Sequence changes in a nanobody designed against an ArsR/SmtB family transcription factor

The target was a metalloregulator ArsR/SmtB family transcription factor from Pseudomonadota.

Target sequence: MGALTDRERAHETARFLKVLANENRLMVLCSLNDGELTVGALHQRVPLSQSALSQHLAVLRREGFVITRREAQTIYYRIAEPRVHQLMPVVCDLFSDPT

Starting nanobody, numbered sequentially along the chain: QVQLQESGGGSVQAGGSLTLSCAASGYTFEDQSFGWFRQAPGKENEGVAAIGRFRFMTTYADSVKGRFTISRDNAKDTVYLRMNSLKPEDTAIYYCASWEVDLDTDAIEDYWGQGTQVTVSS

All structures and outcomes described here were computed predictions, and none was measured in an experiment.

The first mutant, M57R in CDR2, was expected to bind about as well as the starting design. Methionine had rested against target G64, F65 and E81, whereas arginine formed a salt bridge with target E63 and a hydrogen bond to its backbone. Lost packing and the nearby positive charge of target R83 may have offset these gains. The starting design remained the current lead.

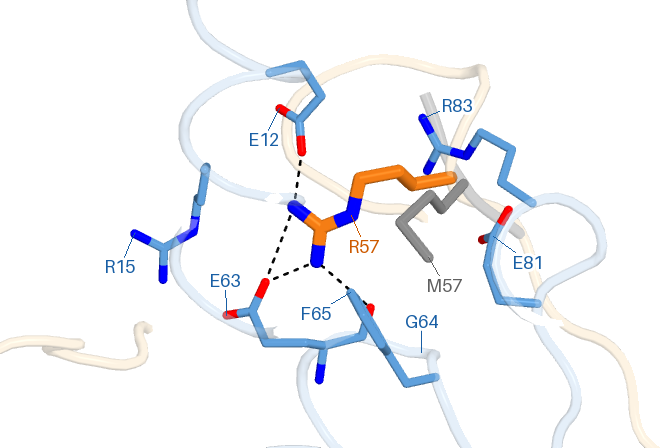
M57R near target E63, G64, F65, E81 and R83, with the old side chain in gray, the new one in orange and target residues in blue. Dashes in these pictures mark polar contacts in a single prediction; a bond that most other predictions lack is treated as absent in the text.

G52Y, also in CDR2, gave a mutant expected to be a stronger binder. Glycine had made no consistent contact, while the tyrosine lay against target R62, E63 and G64. The ring probably filled unused space at the interface, and this mutant became the current lead.

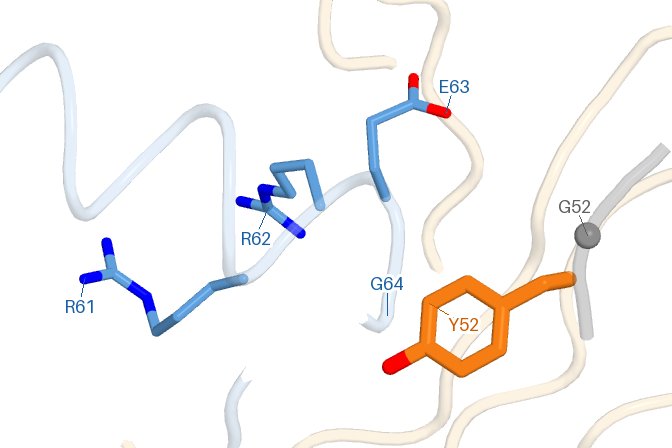
G52Y beside target R61, R62, E63 and G64.

Combining R53N, F56L, L103I and D110E left predicted binding essentially unchanged. N53 removed a positive charge near target R15 but only grazed that residue, and L56 gave up contact with target M1 and L4. In CDR3, I103 kept target K18 and V19 but lost R15, while E110 preserved the salt bridge to target R62. Reduced repulsion may have balanced reduced packing. The changes were not kept.

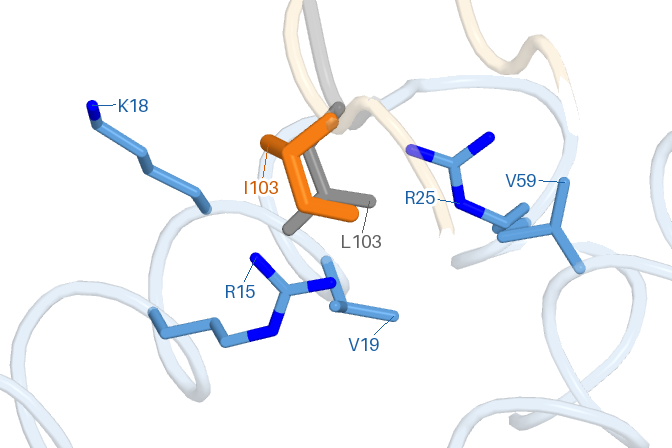
L103I with target R15, K18 and V19.

With V101F in CDR3, the nanobody was expected to be a much weaker binder. Valine had sat against target V59 and E63, with a backbone hydrogen bond to target R15. The mutant could not be placed reliably on the target, so its contacts were unknown, but a phenyl ring may have been too large for this site. Valine was retained.

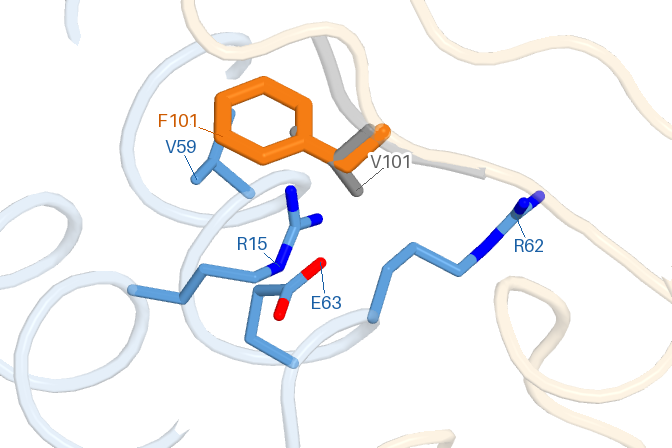
V101F among target R15, V59, R62 and E63.

A mutant carrying R53L, F54Y, D104L and D106A was expected to be a weaker binder and was set aside. Y54 added contacts with target R15 and F16 and a hydrogen bond to target E63, while L53 only brushed target E12. In CDR3, replacing D104 and D106 removed salt bridges to target K18 and R25, respectively. Losing both acids from this basic patch plausibly outweighed what the tyrosine added, although no change was tested alone.

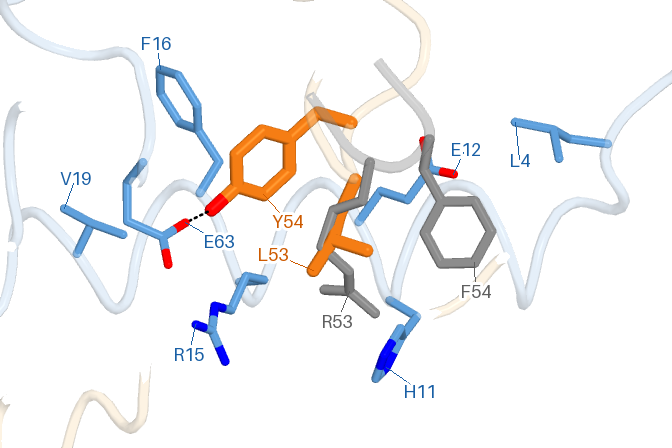
F54Y and R53L near target E12, R15, F16 and E63.

T28S, F54L, M57R and D110E together produced what was expected to be a stronger binder, and all four entered the current lead. S28 in CDR1 made no steady contact, L54 touched target L4 as well as E12, and E110 kept the salt bridge to target R62. R57 again bonded to the backbone of target E63, but this time paired its charge with target E81. That pairing, absent when M57R was tried before Y52 was present, may have helped, though the gain could not be assigned to one change.

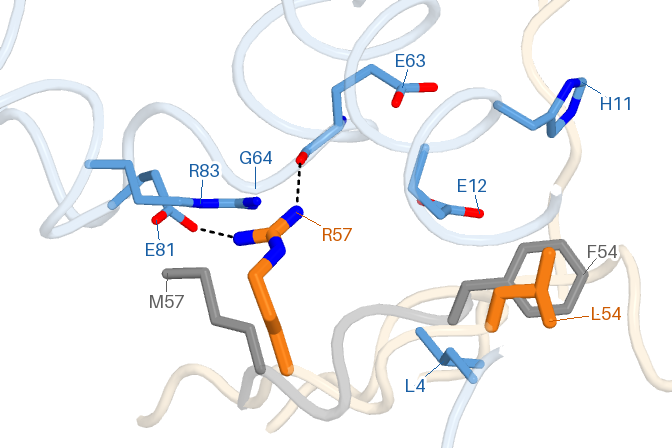
M57R and F54L with target L4, E12, E63, E81 and R83.

The CDR1 change E30D was expected to make the binder neither stronger nor weaker. Neither acid made lasting contact with the target, so shortening the side chain had little to disturb. It was not carried forward.

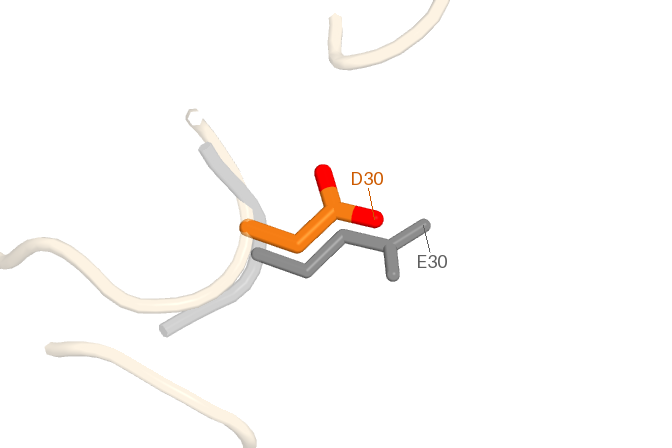
E30D, with no target residue close enough to be drawn.

Introducing R55Y, R57Y, V101H and L103W gave a mutant expected to be a weaker binder than the current lead. All four new rings found contacts: Y55 with target E12 and R83, Y57 with target G64 and A80 to P82, H101 with target V59 and E63, and W103 with the same residues as leucine. However, the salt bridges from R57 to target E81 and from D104 to target K18 disappeared, as did the backbone hydrogen bond to target R15. The unchanged D106 and I108 also lost some packing, suggesting that the added bulk displaced CDR3. The set was discarded.

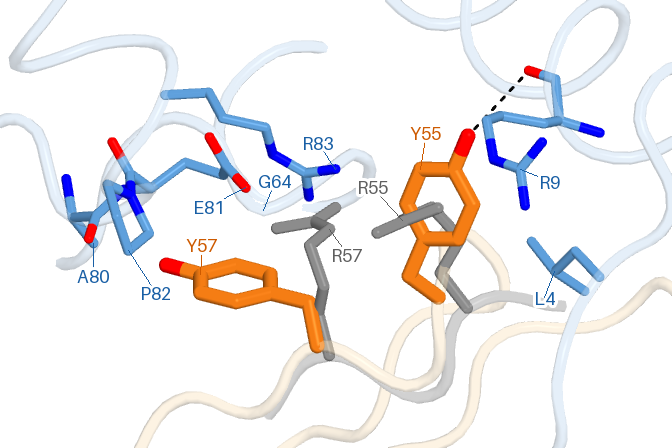
R57Y and R55Y near target G64, A80, E81, P82 and R83.

The combination of S33R, L54Y, F56Y and R57H was also expected to be a weaker binder and was dropped. R33 in CDR1 gained a salt bridge to target E63 but approached the like charge of target R15. Y54 hydrogen-bonded to the backbone of target R9, and Y56 to target E12. H57 still touched target E81 but no longer formed a salt bridge, one possible cost among several simultaneous changes.

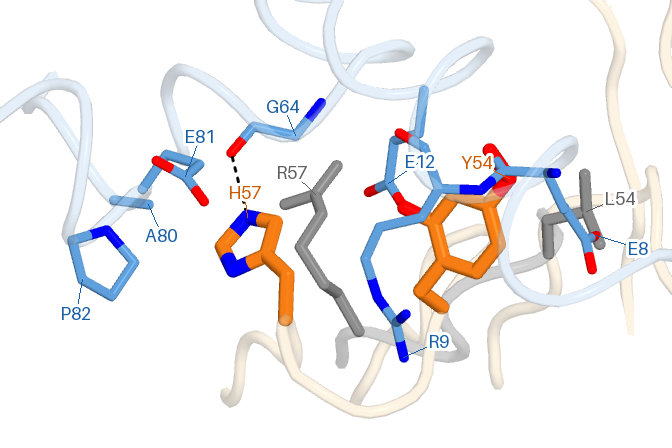
R57H and L54Y with target R9, E12, G64 and E81.

A107I in CDR3 made no appreciable difference to predicted binding. Neither alanine nor isoleucine engaged the target steadily, so the extra hydrophobic surface apparently went unused. The current lead stayed as it was.

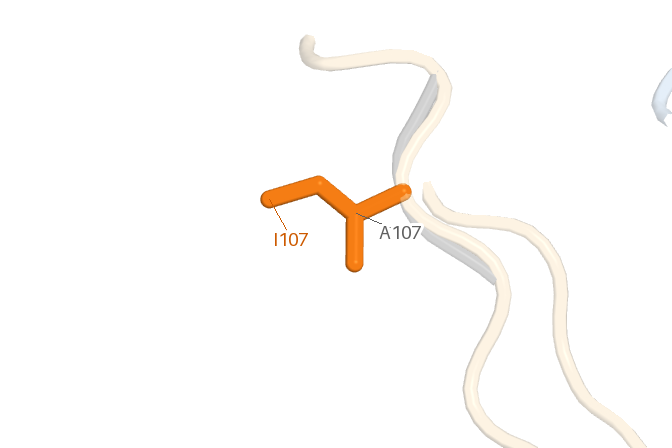
A107I, with no target residue near enough to show.

When A107I was joined by R55S, E100Y and E109Y, the result was expected to be a stronger binder and became the current lead. R55 had touched target L4 while lying near the positive charges of target R9 and R83; serine only skimmed target E12. The three CDR3 positions had no stable contacts before or after. Elsewhere, R53 gained a salt bridge to target E63, L54 reached target E8, and framework K65 no longer lay close to target R78. Relief of charge repulsion was a plausible explanation, but indirect effects from CDR3 could not be excluded.

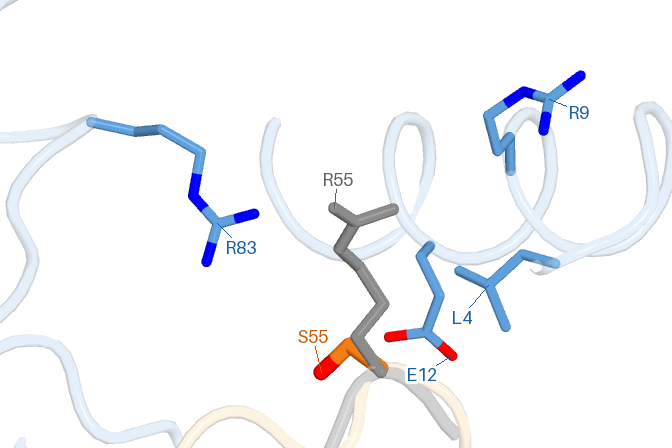
R55S near target L4, R9, E12 and R83.

Four CDR3 changes, W99Y, L103I, I108P and E110F, yielded a mutant expected to be a far weaker binder, with no dependable bound arrangement. In the current lead, W99, I108 and E110 all converged on target R62, through packing, a backbone hydrogen bond and a salt bridge. Replacing all three may have dismantled that cluster, and proline could also have distorted the loop. None of the changes was kept.

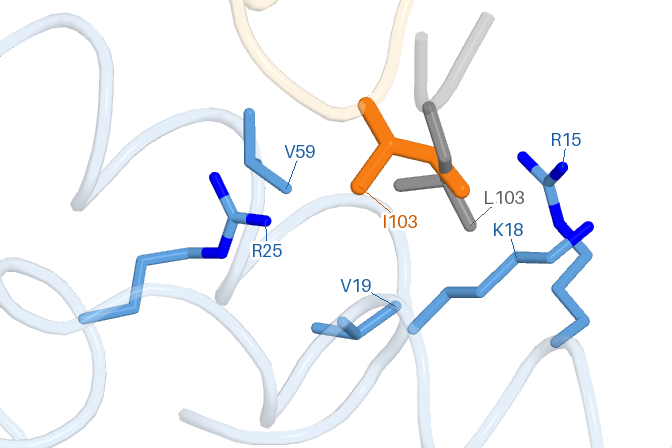
L103I beside target R15, K18, V19, R25 and V59.

L103K alone was expected to make a much weaker binder and was rejected. Leucine had nestled against target R15, K18 and V19. Lysine lost that packing and put a positive charge near target K18, which also lost its salt bridge with binder D104. Although basic, this patch seemed to favor a nonpolar partner at binder position 103, probably because the hydrocarbon stems of arginine and lysine form a greasy surface with the valine.

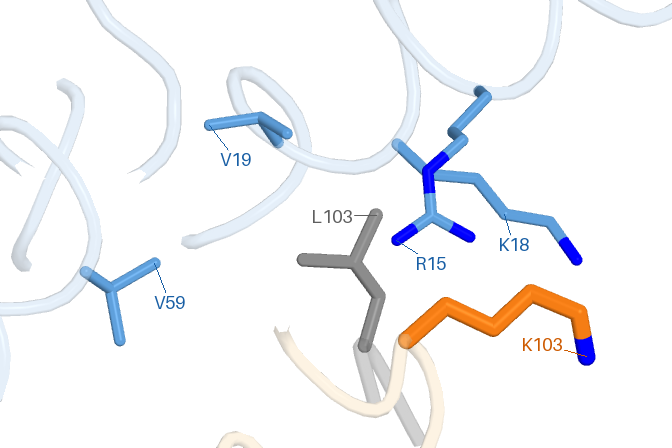
L103K with target R15, K18 and V19.

The single change I108F likewise gave what was expected to be a far weaker binder. Isoleucine had fitted against target A58, V59 and R62, whereas phenylalanine made only marginal contact with R62, and binder D106 lost its backbone hydrogen bond to target Q55. Both side chains are hydrophobic, so shape appeared to matter at this helical surface. The current lead kept isoleucine.

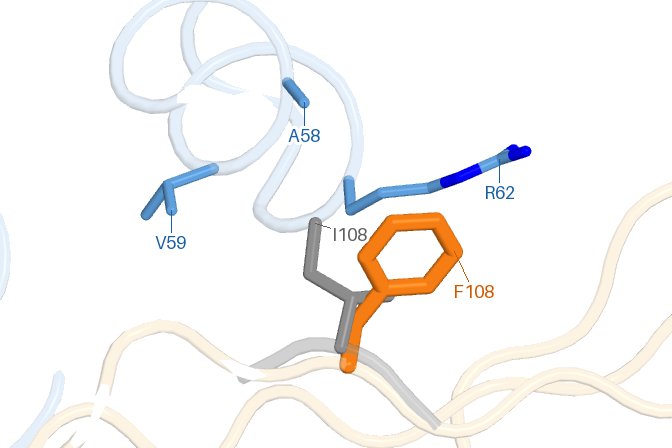
I108F against target A58, V59 and R62.

A mutant with Y52R, R57V, L103I and E110Y was expected to be a weaker binder and was not adopted. R52 took over the former bonds of R57 to the backbone of target E63 and G64 and its salt bridge to target E81, while V57 hardly reached the target. I103 lost contact with target R15, and Y110 replaced the salt bridge to target R62 with packing. The relocated arginine apparently did not make up for the combined losses.

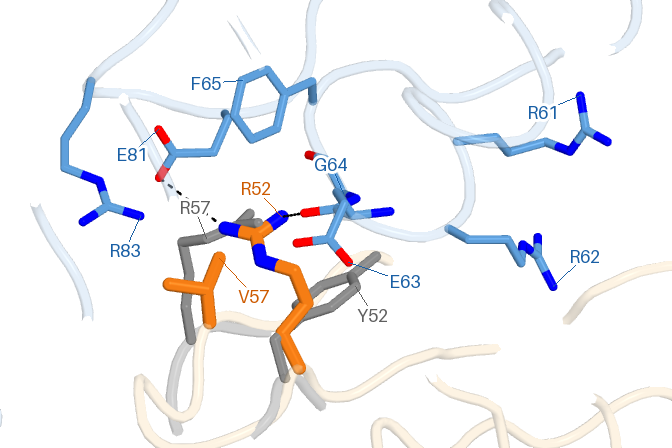
Y52R and R57V near target E63, G64, E81 and R83.

After S55A in CDR2, expected binding was about the same. Serine's faint contact with target E12 vanished, and neighboring binder residues both gained and lost packing, which suggested that the hydroxyl contributed little. Serine stayed in the current lead.

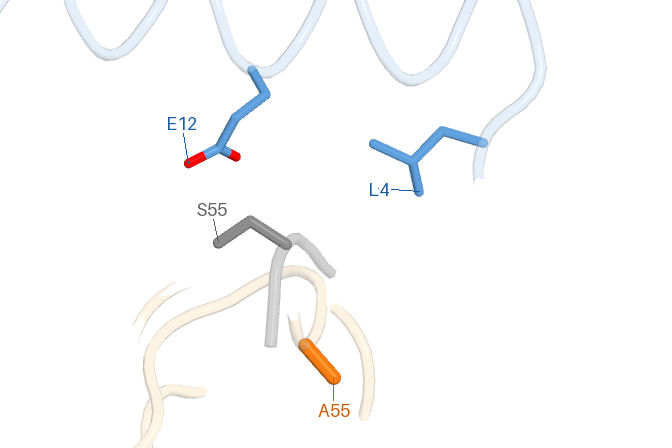
S55A with target L4 and E12.

Tested by itself, R57V was expected to give a weaker binder. Valine still touched target E81 but could not reproduce the salt bridge or the hydrogen bonds to the backbone of target E63 and G64. Binder R53 also lost its salt bridge to target E63, and I108 its contact with target V59. This supported a role for the polar contacts of R57 in the current lead, where it was retained.

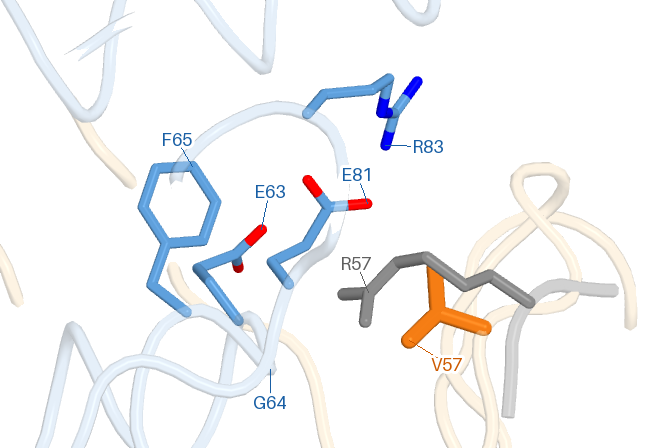
R57V beside target E63, G64, E81 and R83.

R53Y, V101E, L103W and I108L together made a mutant expected to be a much weaker binder, for which no reliable complex was obtained. The changes removed the arginine that paired with target E12 and E63 and altered all three aliphatic CDR3 contacts. A glutamate at binder position 101 might also have been repelled by target E63, but without trustworthy contacts the cause remained open. The current lead was unchanged.

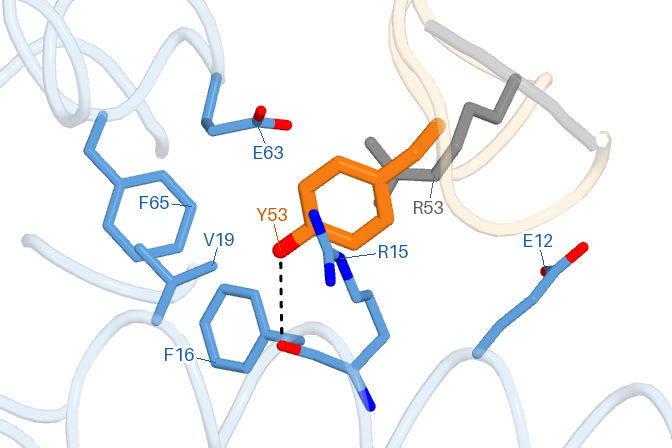
R53Y among target E12, R15, F16 and E63.

With Y52H, F56L, R57K and L103T, the nanobody was expected to be a far weaker binder, and it too could not be positioned with confidence. The replaced residues had contacted target E63, G64, M1 and E81 from CDR2, and target R15, K18 and V19 from CDR3. Smaller side chains may have loosened both loops at once, and lysine, though positive, lacks arginine's broad hydrogen-bonding group. These changes were not taken up.

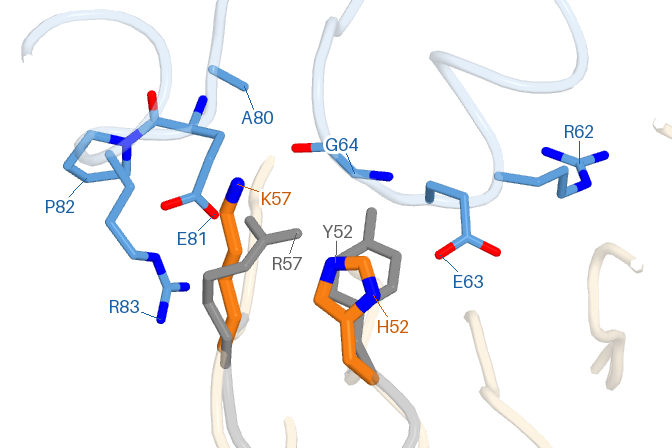
R57K and Y52H laid onto the pose of the current lead, near target E63, G64, E81 and R83.

The best design overall carried G52Y, then T28S, F54L, M57R and D110E, then R55S, E100Y, A107I and E109Y. It was expected to be a much stronger binder than the starting nanobody, although its interface was predicted with only moderate confidence.

Final sequence: QVQLQESGGGSVQAGGSLTLSCAASGYSFEDQSFGWFRQAPGKENEGVAAIYRLSFRTTYADSVKGRFTISRDNAKDTVYLRMNSLKPEDTAIYYCASWYVDLDTDIIYEYWGQGTQVTVSS

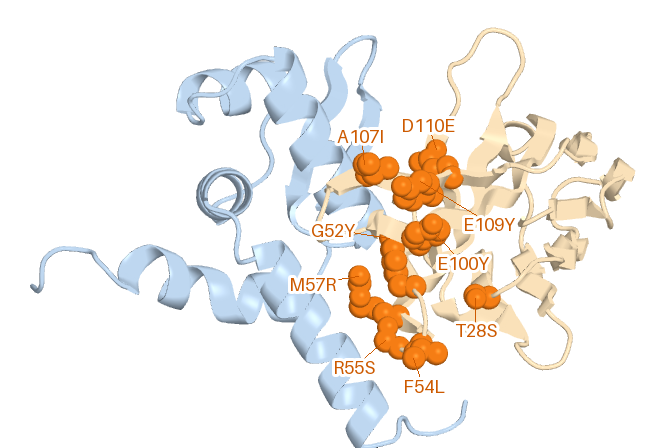
The whole final complex, with the target in pale blue, the binder in pale orange and side chains that differ from the start as orange spheres.

Against this target, the predictions favored a CDR3 with closely fitting aliphatic side chains: V101 on target V59 and E63, L103 on target R15, K18 and V19, and I108 on target A58, V59 and R62. Around them, the acids D104, D106 and E110 paired with target K18, R25 and R62, respectively, and W99 also held target R62, although these four positions were only changed in combinations. In CDR2, the predictions favored tyrosine at 52 against target E63 and G64, and arginine at 57 bonding to their backbone and to target E81. A small, neutral residue sufficed at binder position 55, and the single changes at 30 and 107 mattered little. The clearest things to avoid were phenylalanine at binder positions 101 or 108, lysine at 103 and valine at 57; the combined mutants also cautioned against removing the CDR3 acids that faced the target's basic residues.